# An antibody against the helical face of ATP synthase subunit H

The binder covers a helical surface rich in glutamates, with small hydrophobic patches and a few basic side chains between them. This surface belongs to archaeal-type ATP synthase subunit H from Chloroflexota. Every structure and binding effect described here is predicted by computation, and none is measured.

Target sequence: MKNVTSNIENLEIEAEKSLDAARAKANEILAEANKKNQELLSSPLSFDDVKAEGQKIIEKADKEAEEEVNKAKKQAEVIRSGNVKKVDEIIDRMVKLVTGA

Starting antibody Fv: VH: DVKLQESGGGSVKLGGSLKLSCVVSGFIFRFWWMSWVRQTPEKRLELVAVINDGGSDTYYPDNVKGRFTISRDNAENTLYLQMSSLKSEDTALYYCARTSTYSMSMDYWGQGTSVTVSS VL: DIQLTQSPASLAVSLGQRATISCRASQSIEEYGISRLHWYQHKPGQPPKLLIKYVSHLFSGVPARFSGSGSGTDFTLNIHPVEEEDTATYYCQHARDDRVTFGGGTKLEIK

Here is the predicted structure of the unmutated complex.
Amino acid sequence: MKNVTSNIENLEIEAEKSLDAARAKANEILAEANKKNQELLSSPLSFDDVKAEGQKIIEKADKEAEEEVNKAKKQAEVIRSGNVKKVDEIIDRMVKLVTGA
Amino acid sequence: DVKLQESGGGSVKLGGSLKLSCVVSGFIFRFWWMSWVRQTPEKRLELVAVINDGGSDTYYPDNVKGRFTISRDNAENTLYLQMSSLKSEDTALYYCARTSTYSMSMDYWGQGTSVTVSS
Amino acid sequence: DIQLTQSPASLAVSLGQRATISCRASQSIEEYGISRLHWYQHKPGQPPKLLIKYVSHLFSGVPARFSGSGSGTDFTLNIHPVEEEDTATYYCQHARDDRVTFGGGTKLEIK
């Protein structure tokens, strides 16, 4: 009983933890890109070339961050929807154990 | 570092309107759900509104539904609360808070902005 | 709506001892084996801080002297050993059916 309930509880908690971790990883990706952009802008390089390079770095990082969170959202939804089905299966097994069916 | 800063509070007459803002930094705003929570003079905490990451879904408790509107501008990293038809019971310190999707827990809060509704 | 009743309303605890704070729900907050019950610390002049998620899971950076337990309608926050900086008001919160309510708060003072 306790181990079964703990496993279901852990599935939602793990899903939220994974989603929040993906959000944190996305933030790191963009923070690193912003750091590189600031280093470029503090350089005595050509203004137009520096802006173009910095914008490309940010755009790539933004796309990577979006992909990371979107993957985690899909995985979390699969885990969450499976949680409902798993609870129903566990309840059915426990009823059979108690009733002998 | 995660930072949330509310503004726009002040004194307003019964039946008046006020718009609160919350500017955030240190995380990617468009990926997070957000909430407004208020602390009454009696030190009770009350949810005021919740909005999902894209802004397509909102939730309000009955006592503010129809009077308050939560919104967000993901390009400007800013959360809003439009309050109208203000009542004396709306007097509170208003916090914005970053909200987790499934638990609806609020892991980071701002310092709050004070709203006083007077007759 | 599900009401959360905290007890006691206030308590004073000697430094190094155990503080125990109760949160009781007017009906079960369990959904699919999960209780979305969270604990916050609120010191005057500071924003509330999340301590515990999902009854018993410590939020990042929260000292291990904080712990939570409970199920169904009865939940507990424990602080052991209590330290000077623990002087604050503590709130429980549930999120059953996406409806959020907070308990009335428990004020902890260190003697």

H: and L: mark the antibody's heavy and light chains, and unprefixed residues are the target's. Numbering is sequential along each chain.

## The heavy-chain loops

What does H:Arg30→Tyr/H:Thr101→Arg/L:Ile34→Val do to the starting design? It is predicted to destabilize the complex greatly, leaving no reliable pose. H:Arg30 originally forms salt bridges with Asp62 and Glu66, H:Thr101 hydrogen-bonds to Arg23, and L:Ile34 packs against Glu9 and Glu12. Lost charge pairing and a new arginine near Arg23 are both plausible causes.

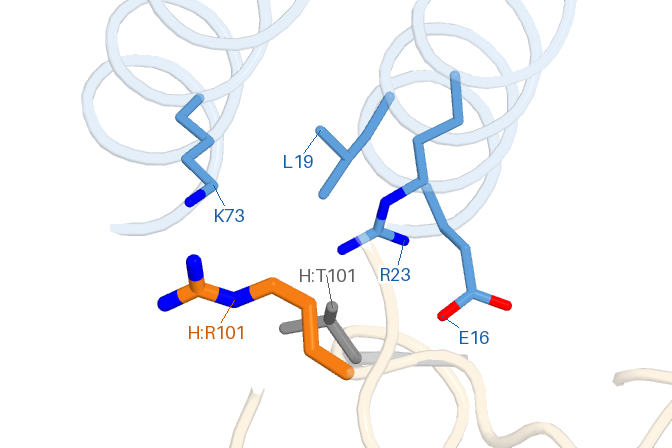
H:Thr101→Arg is overlaid on the earlier pose near Glu16, Leu19 and Arg23, with the old side chain gray, the new one orange and target residues blue. Each close-up shows one of several predicted models, with close polar atoms joined by dashes; a bond that most other predictions lack is treated as absent in the text.

How does H:Ser100→Gly/L:Val55→Thr, in CDR-H3 and CDR-L2, compare? The pair is predicted to stabilize the complex and is carried forward. Glycine gives up serine's hydrogen bond to Asp20 and most of its contact with Glu16, while L:55 makes no lasting contact either way. However, H:Thr101 gains a backbone hydrogen bond to Glu16 and packing against Leu19, perhaps because the loop settles differently. L:Tyr32 also reaches Val87, while H:Ile28 loses Ala26.

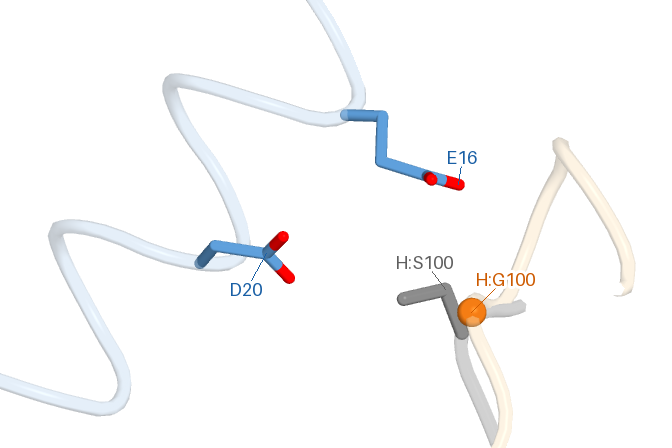
H:Ser100→Gly is shown with Glu16 and Asp20.

What follows from adding H:Ile28→Val/L:Glu30→Asp/L:Ala95→Tyr? These mutations are also predicted to stabilize the complex, giving a new best design so far. Valine in CDR-H1 packs against Asn27 and Leu30 just as isoleucine does. L:30 loses a faint touch on Thr5, and L:95 has no steady contact, so the contacts leave this gain unexplained.

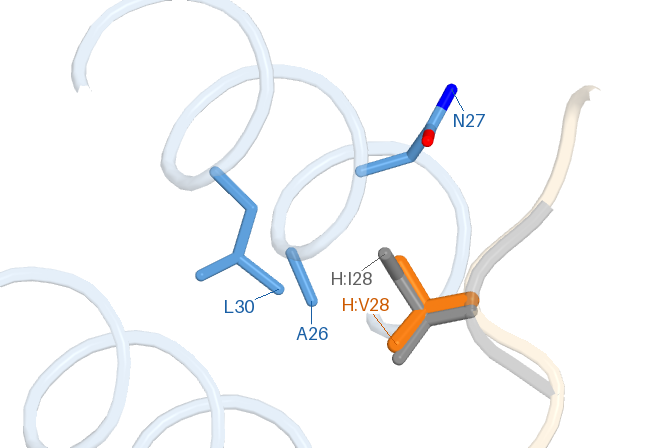
H:Ile28→Val is shown with Ala26, Asn27 and Leu30.

## CDR-H3 and the acidic helix

What happens with H:Trp33→Phe/H:Tyr102→Asn? Severe destabilization is predicted, with no dependable pose. H:Trp33 only grazes Arg23, but H:Tyr102 spans two helical segments, packing against Glu12, Ala15, Glu16, Ala76 and Arg80. Asparagine is probably too small to cover that surface.

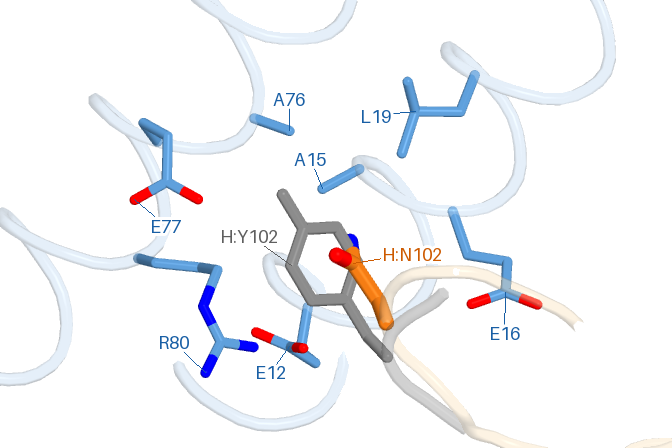
H:Tyr102→Asn is shown with Glu12, Ala15, Glu16, Ala76 and Arg80.

Where does H:Gly26→Gln/H:Tyr102→Gly/H:Ser105→Arg lead? It is predicted to destabilize the complex sharply. H:Arg105 turns a faint contact into salt bridges with Glu16 and Asp20, and H:26 still just brushes Asn27. But H:Gly102 hardly reaches Glu12, and H:Thr101 and H:Ser103 lose their backbone hydrogen bonds to Glu16. The added charge pairs apparently cannot repay these losses.

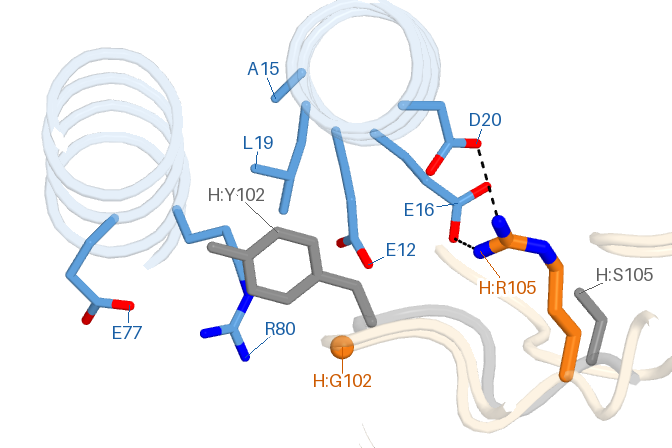
H:Tyr102→Gly and H:Ser105→Arg are shown with Glu12, Glu16, Asp20 and Arg80.

## CDR-L1 and the start of the helix

What is the effect of H:Gly100→His/L:Gly33→Tyr? Predicted stability is essentially unchanged, and the pair is not kept. Histidine packs against Glu16 and hydrogen-bonds to Asp20, while tyrosine replaces slight contacts with packing on Ile8 and Val87. Yet H:Thr101 loses its backbone bond to Glu16, which may cancel the gains.

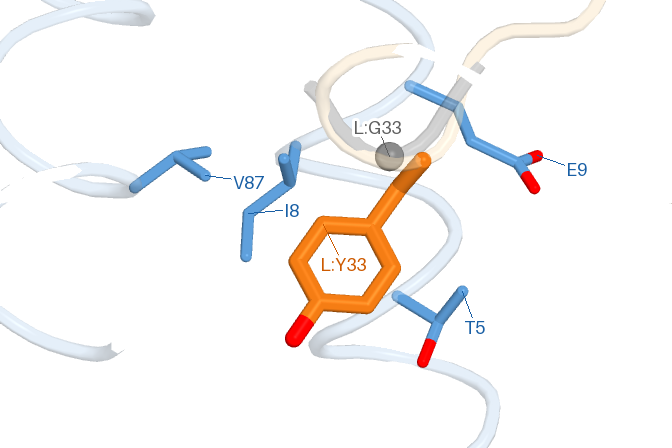
L:Gly33→Tyr is shown with Thr5, Ile8, Glu9 and Val87.

How does the design respond to H:Met104→Ile/L:Tyr32→Asp/L:Ser35→Asn/L:Asp98→Gly? This trial is predicted to stabilize the complex and becomes the best design so far. L:32 trades packing on Val87 for a light touch on Ile8. L:Asn35 gains a backbone hydrogen bond to Glu9, and L:Ile34 now packs on Ile8, while H:104 and L:98 make no steady contacts. A closer fit of CDR-L1 may be responsible, though no mutation is tested alone.

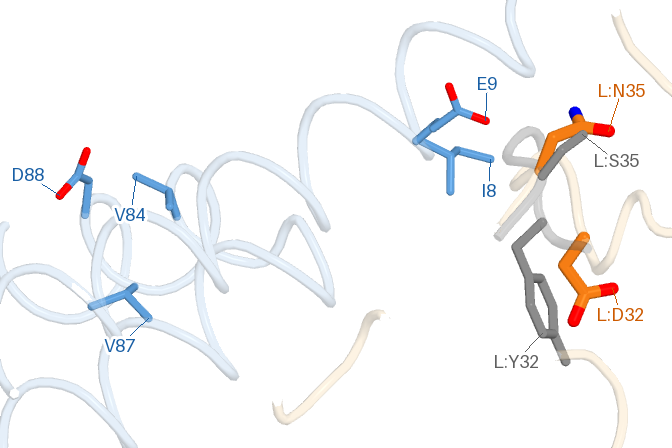
L:Tyr32→Asp and L:Ser35→Asn are shown with Ile8, Glu9 and Val87.

## Aromatic side chains across the interface

What comes of H:Phe27→Trp/H:Tyr102→Leu/L:Tyr54→Phe? The complex is predicted to be strongly destabilized, and the pose shifts. Leucine retains much of the packing but loses Ala76 and Glu77, to which H:Tyr102 also hydrogen-bonds in the best design so far. L:Phe54 still packs against Glu12 and Ile13 but lacks the hydroxyl to bond with Glu12. H:27 stays marginal, so the two tyrosines are the likelier explanation.

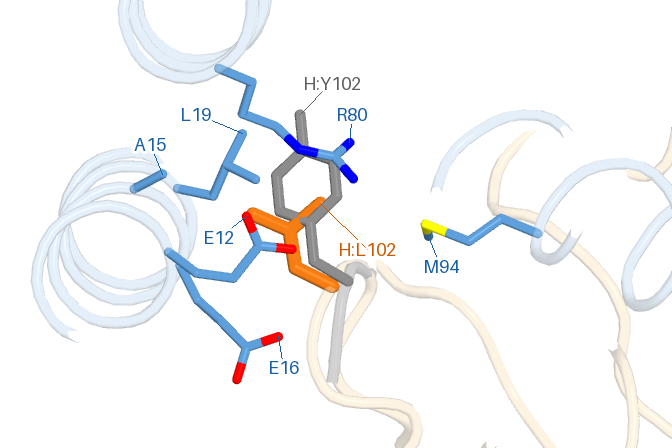
H:Tyr102→Leu is shown with Glu12, Glu16, Leu19 and Arg80, the old binder overlaid on the new pose.

What about H:Phe31→Val/H:Ser103→Asp/L:Gly33→Asn/L:Arg36→Tyr? The prediction is heavy destabilization, without a credible pose. H:Phe31 normally lies against Ala26, Ala65, Glu66 and Val69, H:Ser103 hydrogen-bonds to Glu16, and L:Arg36 pairs with Glu12; L:Gly33 is peripheral. The mutations shrink a hydrophobic contact, put a negative charge near Glu16 and remove a salt bridge, any of which could hurt.

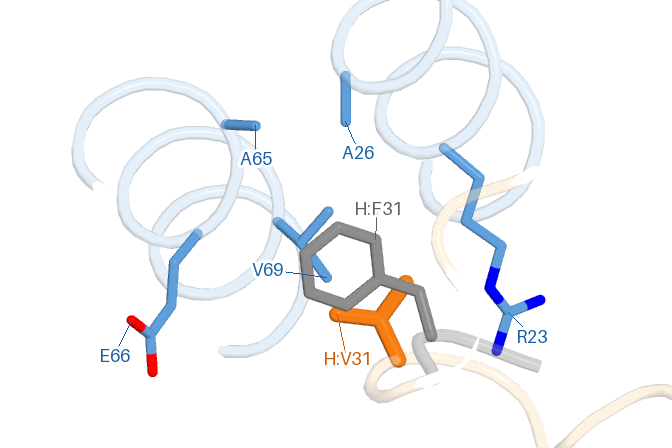
H:Phe31→Val is shown with Arg23, Ala26, Ala65, Glu66 and Val69.

How does H:Thr101→Asn/H:Tyr102→Leu/L:Ile34→Pro fare? It is predicted to destabilize the complex, though less drastically. H:Asn101 keeps the Leu19 and Arg23 contacts but loses the backbone bond to Glu16. Leucine again misses Glu77, proline exchanges Ile8 for Ile13, and L:Asn35 loses its bond to Glu9. The preserved packing may limit the cost of these missing hydrogen bonds.

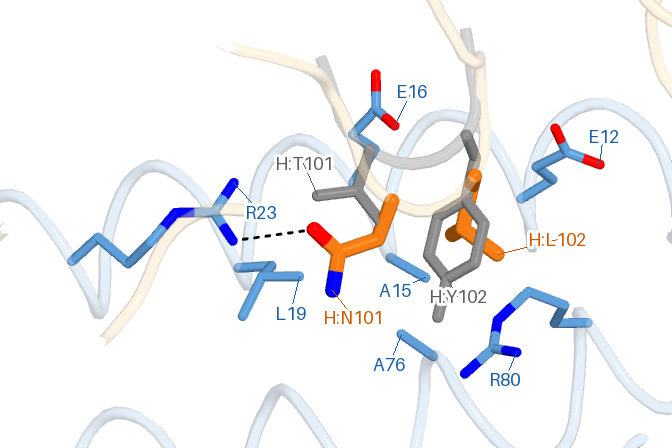
H:Tyr102→Leu and H:Thr101→Asn are shown with Glu16, Leu19, Arg23 and Arg80.

What does H:Phe27→Ile/H:Gly100→Ser/H:Tyr102→Phe/L:Tyr54→Lys bring? A large destabilization is predicted, and no trustworthy pose emerges. H:Phe27 has little contact to lose, and the starting design accommodates H:Ser100. Suspicion therefore falls on removing the tyrosine hydroxyls that bond to Glu77 and Glu12, along with the ring against Ile13.

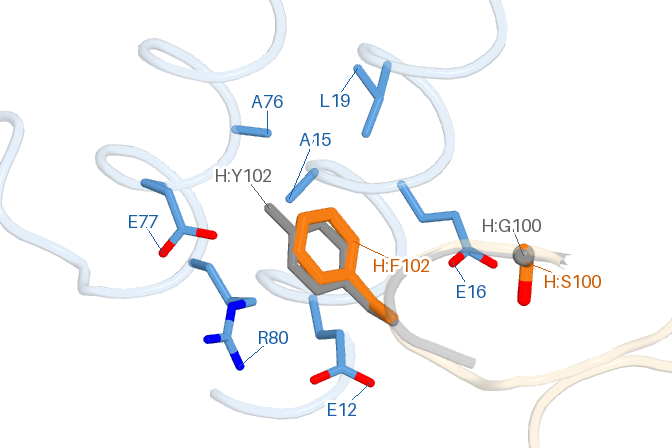
H:Tyr102→Phe and H:Gly100→Ser are overlaid on the earlier pose near Glu12, Glu16, Glu77 and Arg80.

And H:Phe31→Tyr/H:Trp32→Asn/H:Gly100→Lys/H:Tyr102→Asn? These mutations are predicted to destabilize the complex profoundly, and the pose is unresolved. They remove the H:Trp32 ring that packs on Asp20 and Arg23 as well as the H:Tyr102 ring, which probably costs substantial packing. The effects of the added hydroxyl and lysine cannot be separated from that loss.

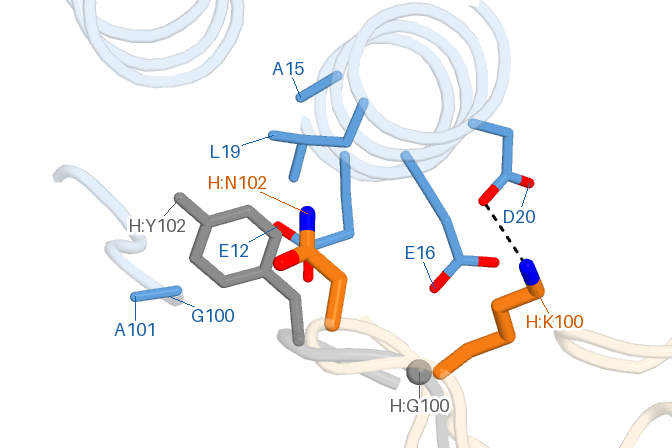
H:Tyr102→Asn and H:Gly100→Lys are shown with Glu12, Glu16, Leu19 and Asp20.

## CDR-H1 and CDR-L2 on the flanks

What results from H:Gly26→Thr/H:Phe27→Ile/H:Thr101→Lys/L:Tyr54→Arg? The complex is predicted to be greatly destabilized, with no convincing pose. The original H:26 and H:27 only skim Asn27. Lysine, however, brings positive charge to a position that bonds with Arg23, and arginine displaces the ring against Glu12 and Ile13. An acidic surface does not seem to reward positive charge everywhere.

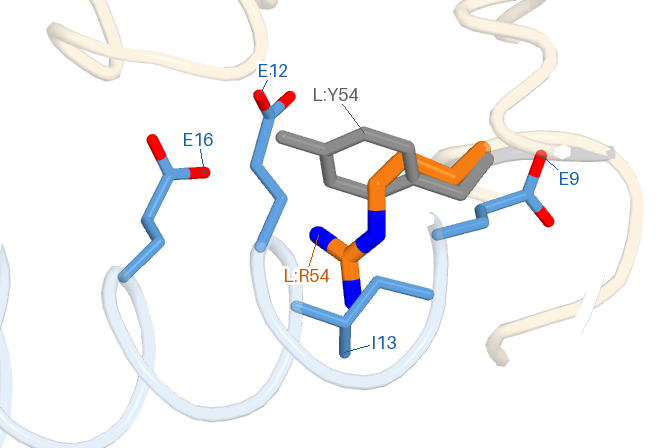
L:Tyr54→Arg is overlaid on the earlier pose near Glu9, Glu12, Ile13 and Glu16.

How does H:Arg30→His/H:Phe31→Val/H:Tyr102→Met/L:Tyr54→Trp turn out? It is predicted to destabilize the complex substantially and move the pose. Tryptophan preserves the L:54 contacts and adds Glu16. But histidine loses both salt bridges, valine loses Ala26, Ala65 and Glu66, and methionine packs only on Glu12 and Glu16. The heavy chain's reduced hold on the opposite helical segment is a likely cause.

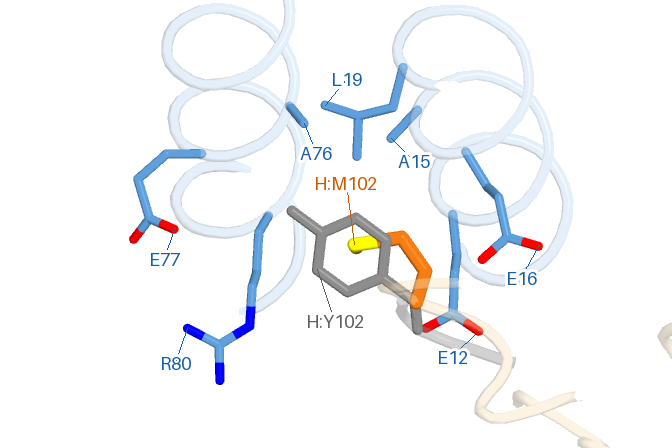
H:Tyr102→Met is shown with Glu12, Glu16, Ala76, Glu77 and Arg80.

What does H:Val28→Phe/L:Tyr54→Ser do? Strong destabilization is predicted. Phenylalanine contacts Asn27 and Leu30, as valine does. Serine touches Glu9 and Ile13 but loses both the packing and the hydrogen bond with Glu12. H:Asp107 also approaches the like-charged Asp20, and new L:His57 contacts with Glu9 and Asn10 apparently do not compensate. Losing tyrosine is the more visible cause, though the larger H:28 may contribute.

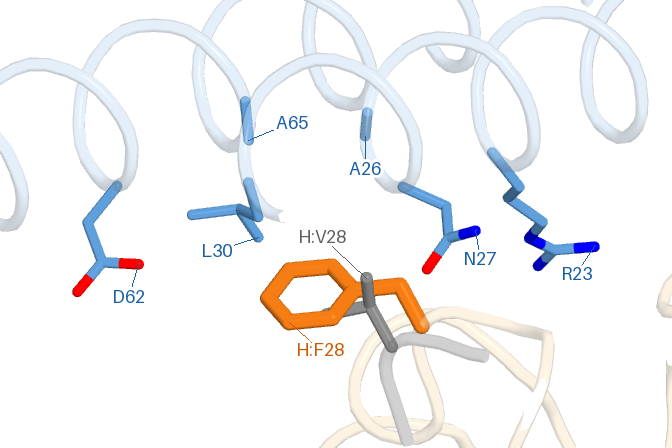
H:Val28→Phe is shown with Ala26, Asn27 and Leu30.

## The whole interface

The best design overall combines H:Ile28→Val/H:Ser100→Gly/H:Met104→Ile with L:Glu30→Asp/L:Tyr32→Asp/L:Ser35→Asn/L:Val55→Thr/L:Ala95→Tyr/L:Asp98→Gly. It is predicted to form a far more stable complex than the starting design, with a confidently modelled interface.

Its sequence: VH: DVKLQESGGGSVKLGGSLKLSCVVSGFVFRFWWMSWVRQTPEKRLELVAVINDGGSDTYYPDNVKGRFTISRDNAENTLYLQMSSLKSEDTALYYCARTGTYSISMDYWGQGTSVTVSS VL: DIQLTQSPASLAVSLGQRATISCRASQSIDEDGINRLHWYQHKPGQPPKLLIKYTSHLFSGVPARFSGSGSGTDFTLNIHPVEEEDTATYYCQHYRDGRVTFGGGTKLEIK

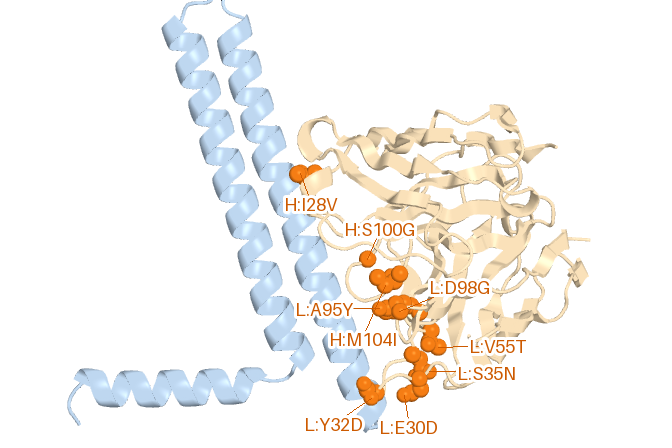
The final complex shows the target in pale blue, the binder in pale orange and side chains that differ from the start as orange spheres.

The predictions favor tyrosine at H:102, spanning the helices and bonding to Glu77, and at L:54, covering Ile13 and bonding to Glu12. They also favor aromatic packing from H:Phe31 and H:Trp32, with modest aliphatic side chains at H:28 and L:34. Small residues at H:100, H:101 and H:103 suit backbone hydrogen bonding to Glu16, and L:Asn35 adds a bond to Glu9. Charges in the favored design have specific partners: H:Arg30 with Asp62 and Glu66, H:Asp53 with Lys73, L:Arg36 with Glu12, and L:Lys53 with Glu16.

Since mutations always come in groups, individual preferences remain inferences. With that limit, the predictions argue against replacing either tyrosine, shrinking the CDR-H1 rings that pack on the target, or placing positive charge at H:101 or negative charge at H:103.